# Tuning a minibinder against putative nickel-responsive regulator 2

The binder covers an exposed edge strand of putative nickel-responsive regulator 2 and the largely hydrophobic sheet face beside it. This 65-residue minibinder pairs its first strand with that edge and lays its second helix across the face.

Target sequence: MMRISMSLPKKLLNEFDEVLRDRGYQSRSKGIRDALKDYIVRYQWMNEMEGERIGIIAVIYDHHYTGVMEDLADIQHDYREYINAVMHVHMTERHCLEVIVVKGDVAKIRELTEKMMRLKGVEHVRLTSTSTEQKIEHEH

Starting binder: GPRRFLFGLTLFPGGKPYTSEIDFSSEAELRRAFERRLARHADALSKAEVEALLEAGRIIAELEQ

Predicted starting complex, target first:
């Protein structure tokens, strides 16, 4: 067992601890280990997929952040052969949601997703790939 | 409530962007709006891509509630 130290936002950690209590975890360390395993397994599962996929990328960004829309547009232009539709929604005065329908090589779609995640002003990115009989997570 | 949703939809017929606005208050209105755009831009999207857009619209409607 390796020991590490990290700084986390207090609100995030409080919310995580509430989830751990609801799920019956007896230690924060066990909860974090399970969360890390889940993140790693999900990433590895995506890396094992091959061939063409159809996916949905949801992006939430602060459109008041200088340059974010231009940066998103530049990335989308560079990956245009994989993008078949874009839905744009003004959620609030400050935040926009873009939903991007993608089709193509899964490695390229993941690459596109990761580039958007790294942009300053982008607050959330989620990719769902559904070209096979993958279970659909029902959010409740 | 009679909440209405407005979003821009960009399609790429022939590789060029074409943007239109969709105004809806239900999944049924959203489906009809997509069907009208598909009739206008034949072969712009596959059947699987249309279903992906409809799923995205359902997610958006759930988030706005």
């Amino acid at each position: 067992m390796m020991r590490i130290s990290m700084s986390l936002p207090k609100k995030l950690l409080n919310e995580f601890d509430e989830v751990l209590r609801d799920r019956g975890y007896q230690s924060r360390s066990k909860g974090i280990r399970d969360a890390l395993k889940d993140y790693i397994v999900r990433y590895q599962w995506m890396n094992e997929m091959e061939g063409e996929r159809i996916g949905i990328i949801a992006v939430i960004y602060d459109h008041h952040y200088t340059g974010v829309m231009e940066d998103l547009a530049d990335i989308q232009h560079d990956y245009r052969e994989y993008i078949n539709a874009v839905m744009h929604v003004h959620m609030t005065e400050r935040h926009c949601l873009e939903v991007i329908v993608v089709k193509g090589d899964v490695a390229k779609i993941r690459e596109l997703t990761e580039k958007m995640m790294r942009l300053k002003g982008v607050e959330h990115v989620r990719l769902t790939s559904t070209s096979t009989e993958q279970k659909i997570e029902h959010e409740h | 409530g009679p909440r209405r949703f407005l979003f821009g939809l960009t399609l790429f017929p022939g590789g060029k962007p074409y943007t239109s606005e969709i105004d809806f208050s239900s999944e049924a209105e959203l489906r009809r709006a997509f069907e009208r755009r598909l009739a206008r831009h034949a072969d712009a999207l596959s059947k699987a891509e249309v279903e992906a857009l409809l799923e995205a619209g359902r997610i958006i409607a759930e988030l706005e509630q």

All structures and binding outcomes here are computed rather than measured. Each round mutates the baseline, the best binder so far.

## Round 1: F5W and F7V

On the binder's first strand, Phe5 makes no lasting target contact, while Phe7 rests on target Met87 and Val89. Is the F5W/F7V variant predicted to retain less affinity than the baseline?

Result: No, it is predicted to hold more, and both mutations are kept. Trp5 reaches target Val89, and Val7 keeps both partners. The larger ring may add buried surface, but neither mutation is tested alone.

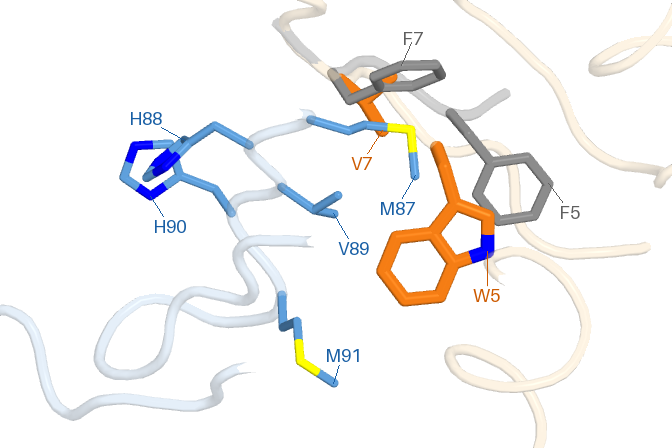
F5W and F7V near target Met87, Val89 and Met91, with old side chains gray, new ones orange and target residues blue. Here and below, any dashes link polar atoms that lie close in one sampled model; a bond that most other predictions lack is treated as absent in the text.

## Round 2: L63Q

Binder Leu63, late in the second helix, only grazes target Met91. After L63Q, how well is the binder expected to bind?

Result: Probably better than before, so Gln63 joins the baseline. It too only grazes Met91, leaving the gain unexplained by contacts.

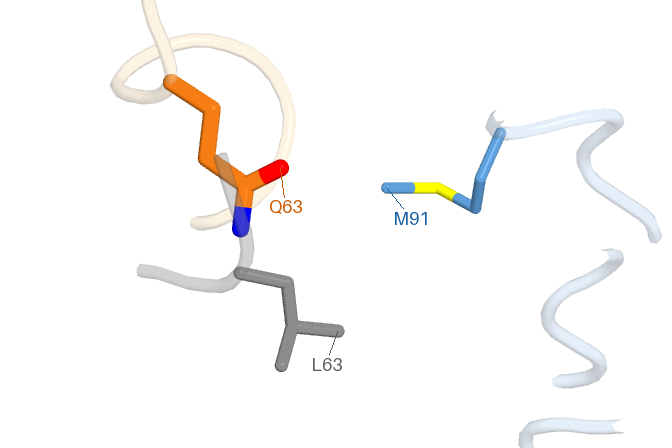
L63Q beside target Met91, with the old binder laid onto the new pose.

## Round 3: G8P and Q63I

Binder Gly8 shares a backbone hydrogen bond with target His88, and Gln63 brushes target Met91. What is the predicted verdict on G8P with Q63I?

Result: Unfavorable: modelled binding is weaker, and the baseline stands. Pro8 keeps a backbone bond to His88, and Ile63 meets target Leu97. Proline suits strands poorly and may be the cost, though the pair cannot establish that.

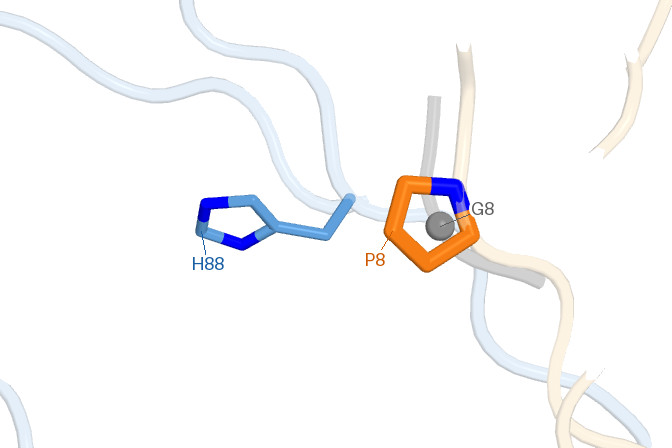
G8P beside target His88.

## Round 4: L53I

Leu53, in the binder's second helix, lies against target Met87 and Val101. Does L53I favor or disfavor predicted binding?

Result: It strongly favors predicted binding and is kept. Ile53 touches target Ala85 and Val101. Binder Leu9 and Phe34 now reach target Met87, and Phe12 reaches target Val86, while some contacts lapse, including Trp5 with target Val89. Branching nearer the backbone may reseat the helix and improve packing more widely.

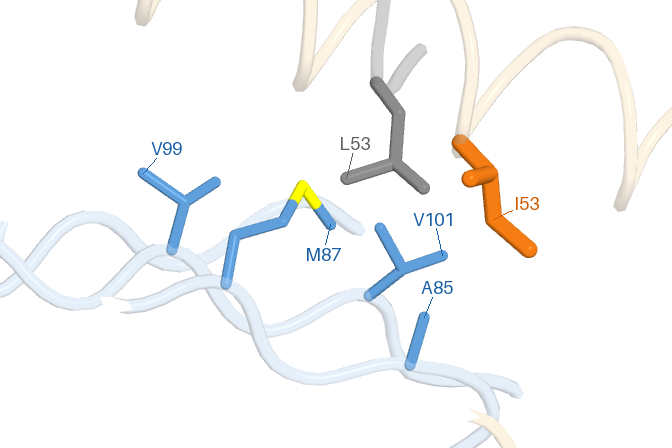
L53I among target Ala85, Met87, Val99 and Val101.

## Round 5: A44G and I60V

Binder Ala44, in the first helix, has no regular target partner, while Ile60, in the second, covers target Met87, Val89 and Val99. Do A44G and I60V weaken predicted binding?

Result: No, computed binding looks unaffected, and the baseline stays. Val60 keeps the same partners, suggesting that a smaller hydrophobic group suffices.

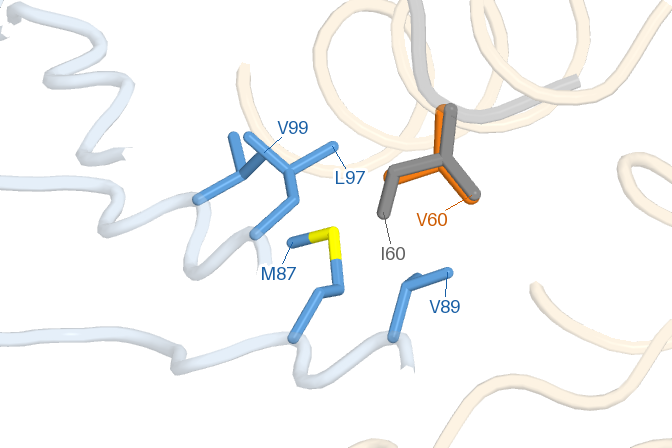
I60V against target Met87, Val89, Leu97 and Val99.

## Round 6: T10H and I60L

Binder Thr10 pairs its backbone with target Val86, and Ile60 sits on target Met87, Val89 and Val99. Is the T10H/I60L variant predicted to retain less affinity than the baseline?

Result: Yes, predicted affinity falls, and both are dropped. His10 keeps the backbone bond and leans on target Val86 and His88, while Leu60 adds target Leu97. However, binder Val7 loses target Met87 and Val89, and Phe12 loses Val86. The new packing may displace more useful contacts.

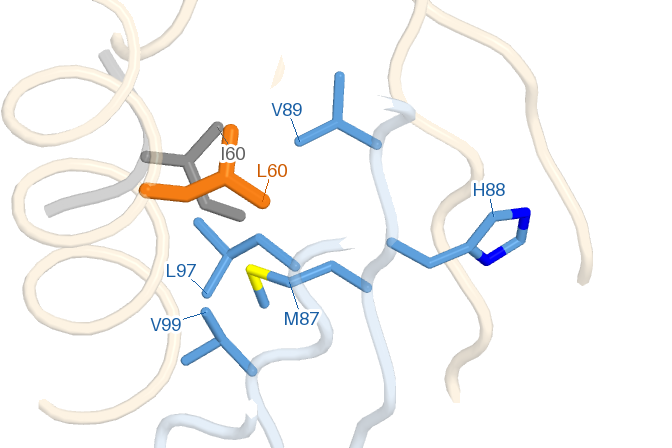
I60L near target Met87, Val89, Leu97 and Val99.

## Round 7: A56S

Binder Ala56, midway along the second helix, nestles against target Ile56 and Met87. After A56S, how well is the binder expected to bind?

Result: Probably far less well, and alanine stays. No reliable bound arrangement emerges. Serine likely buries a hydroxyl among side chains poorly able to hydrogen-bond with it.

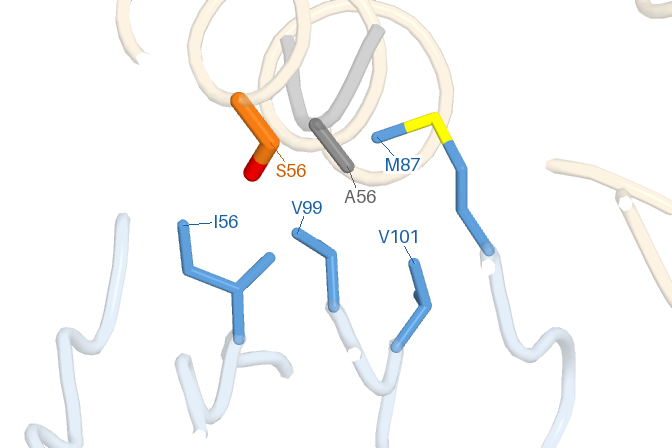
Binder A56S near target Ile56, Met87, Val99 and Val101.

## Round 8: F12R and I60M

Phe12, in a binder loop, touches target Ile83, Asn84 and Val86, while Ile60 contacts target Met87, Val89 and Val99. What is the predicted verdict on F12R with I60M?

Result: Very unfavorable: modelled binding is much weaker, the binder's placement is uncertain, and neither is kept. Replacing a packed ring with a charge is a plausible cause, but flexible methionine may contribute.

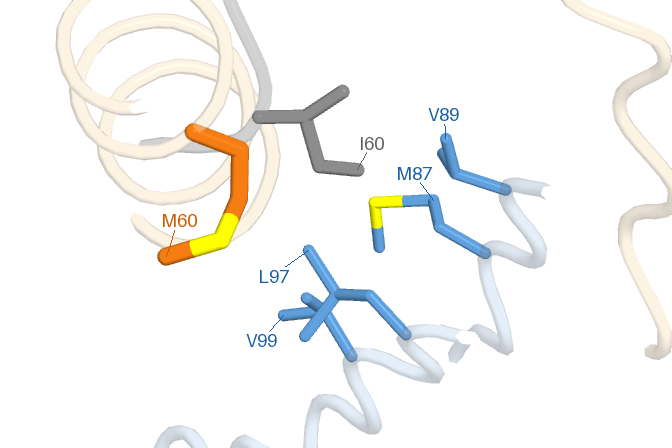
I60M near target Met87, Val89, Leu97 and Val99, with the variant laid onto the earlier pose.

## Round 9: F12W

F12W enlarges the binder ring that touches target Ile83, Asn84 and Val86. Does it favor or disfavor predicted binding?

Result: It does neither in the prediction, so Phe12 remains. Trp12 keeps those partners and adds target Arg80 and Ala85. Another aromatic seems to fit, but more contact need not bring a benefit.

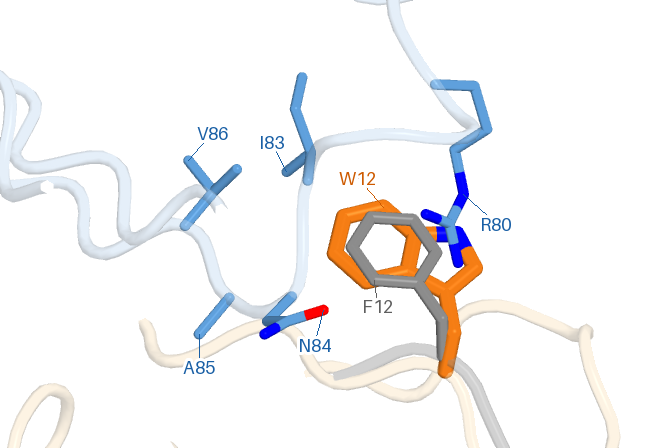
F12W beside target Arg80, Ile83, Asn84, Ala85 and Val86.

## Round 10: T10Y and A48N

Binder Thr10 bonds through its backbone to target Val86, and Ala48, early in the second helix, skims target Ile54. Do T10Y and A48N weaken predicted binding?

Result: Yes, computed binding drops sharply, and both are discarded. The complex is too uncertain to show why. Both pairs that put a ring at position 10 fare worse, hinting at crowding, though neither isolates it.

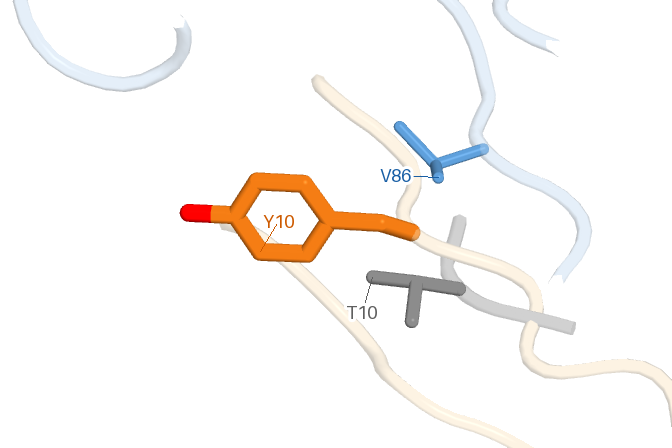
T10Y beside target Val86.

## Round 11: L9R

Leu9, on the binder's pairing strand, presses against target Met87. Is the L9R variant predicted to retain less affinity than the baseline?

Result: Yes, far less is predicted, with no dependable docking, so leucine stays. Arginine probably forces a charge into the hydrophobic cluster around Met87.

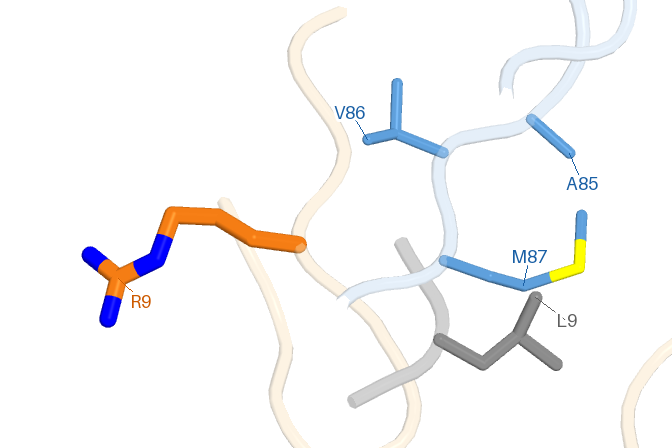
L9R near target Ala85, Val86 and Met87, with the variant laid onto the earlier pose.

## Round 12: L45R and E51L

Binder Leu45, in the loop between the helices, touches target Asn84, while Glu51 in the second helix has no consistent target contact. After L45R and E51L, how well is the binder expected to bind?

Result: Probably much less well, and neither is adopted. The binder cannot be placed convincingly. Arginine might disturb the loop's packing, or leucine might suit an outward-facing site poorly.

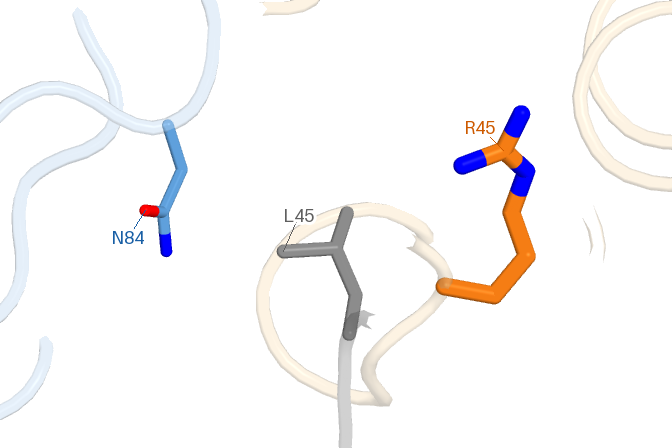
L45R beside target Asn84, with the variant laid onto the earlier pose.

## Round 13: G8P

G8P now comes alone, at the binder glycine whose backbone pairs with target His88. What is the predicted verdict?

Result: Very unfavorable: predicted binding is far weaker, without a trustworthy complex, and glycine stays. This time proline alone is responsible, probably because its ring restricts the backbone and removes the amide hydrogen used in strand pairing.

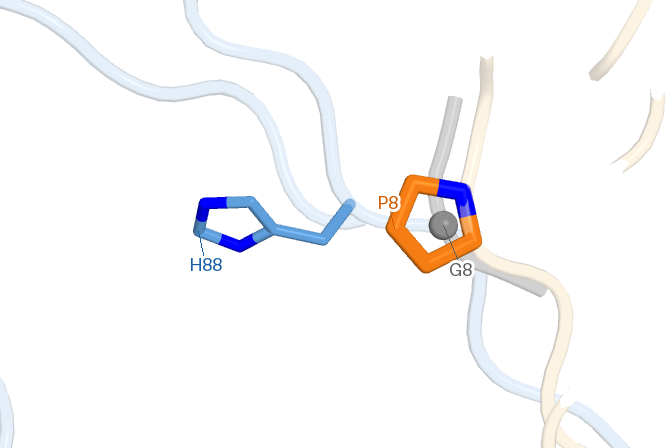
G8P next to target His88.

## Round 14: F12R and E55A

Binder Phe12 rests on target Ile83, Asn84 and Val86, and Glu55, in the second helix, on target Ile56. Does F12R with E55A favor or disfavor predicted binding?

Result: It strongly disfavors predicted binding, giving no credible bound structure, and the baseline holds. Both pairs containing F12R fare badly, which casts suspicion on arginine without clearing either companion.

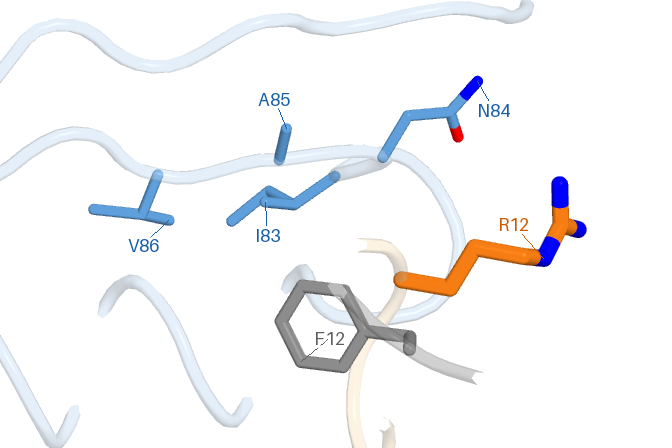
F12R near target Ile83, Asn84, Ala85 and Val86.

## Round 15: Q63I and E64L

At the end of the binder's second helix, Gln63 now lies against target Leu97, and Glu64 just reaches target Val89. Do Q63I and E64L weaken predicted binding?

Result: No, they strengthen computed binding, and both are kept. Ile63 retains Leu97, Leu64 covers target Val89 and Met91, and binder Trp5 also gains Met91. Together they probably extend the helix's hydrophobic face.

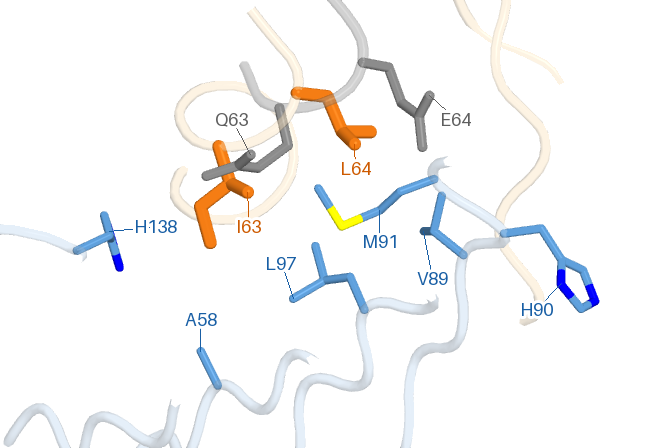
Q63I and E64L near target Val89, Met91 and Leu97.

## Round 16: F12I and I60L

Binder Phe12 now touches target Arg80, Asn84, Ala85 and Val86, and Ile60 touches target Met87, Leu97 and Val99. Is the F12I/I60L variant predicted to retain less affinity than the baseline?

Result: No, predicted affinity is about the same, and the baseline stays. Ile12 contacts target Ile83 and Asn84, forming a backbone hydrogen bond with the latter, while Leu60 adds target Val89. Both sites appear to tolerate these hydrophobic swaps.

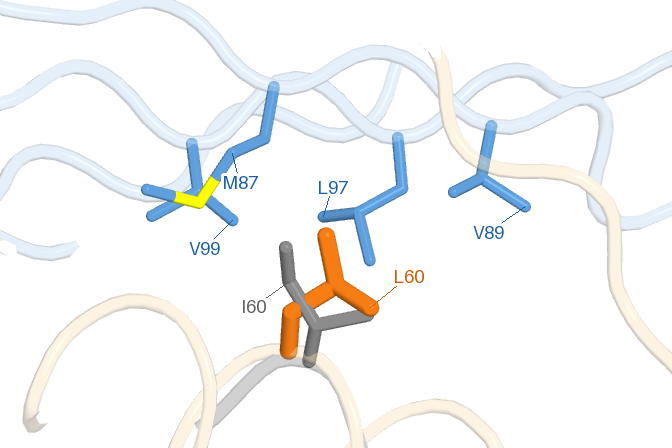
I60L against target Met87, Val89, Leu97 and Val99.

## What this target wants

The best design comes from round 15. It carries F5W, F7V, L53I, L63I (by way of glutamine) and E64L, and is predicted to bind far better than the start, with a confidently modelled interface.

Final binder: GPRRWLVGLTLFPGGKPYTSEIDFSSEAELRRAFERRLARHADALSKAEVEAILEAGRIIAEILQ

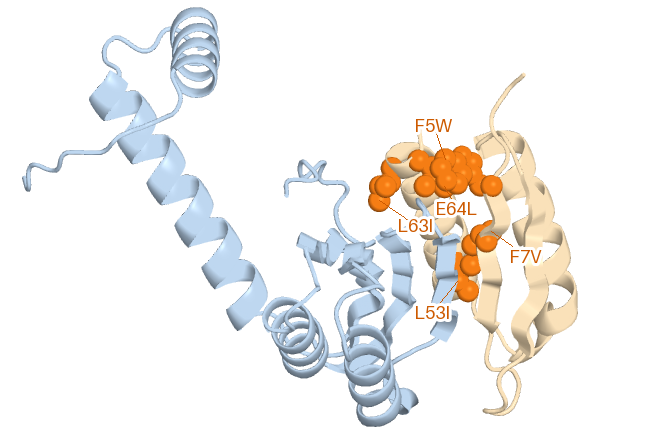
The final complex, with the target pale blue, the binder pale orange and side chains that differ from the start as orange spheres.

The predictions favor a binder strand whose Gly8 and Thr10 pair with the backbone of target His88 and Val86. Around target Met87 they favor hydrophobic side chains, supplied by binder Val7, Leu9, Phe34, Ala56 and Ile60. Binder position 53 prefers isoleucine to leucine, position 12 appears to accept phenylalanine, tryptophan or isoleucine, and position 60 a branched hydrophobic residue. Trp5, Ile63 and Leu64 extend coverage over target Val89, Met91 and Leu97. Binder Glu49, never varied, adds a hydrogen bond to target Asn84 and a salt bridge to target Lys103.

The predictions disfavor proline at binder position 8, arginine at 9 and serine at 56. Rings at 10 and arginine at 12 or 45 also look risky, although that evidence comes only from paired mutations.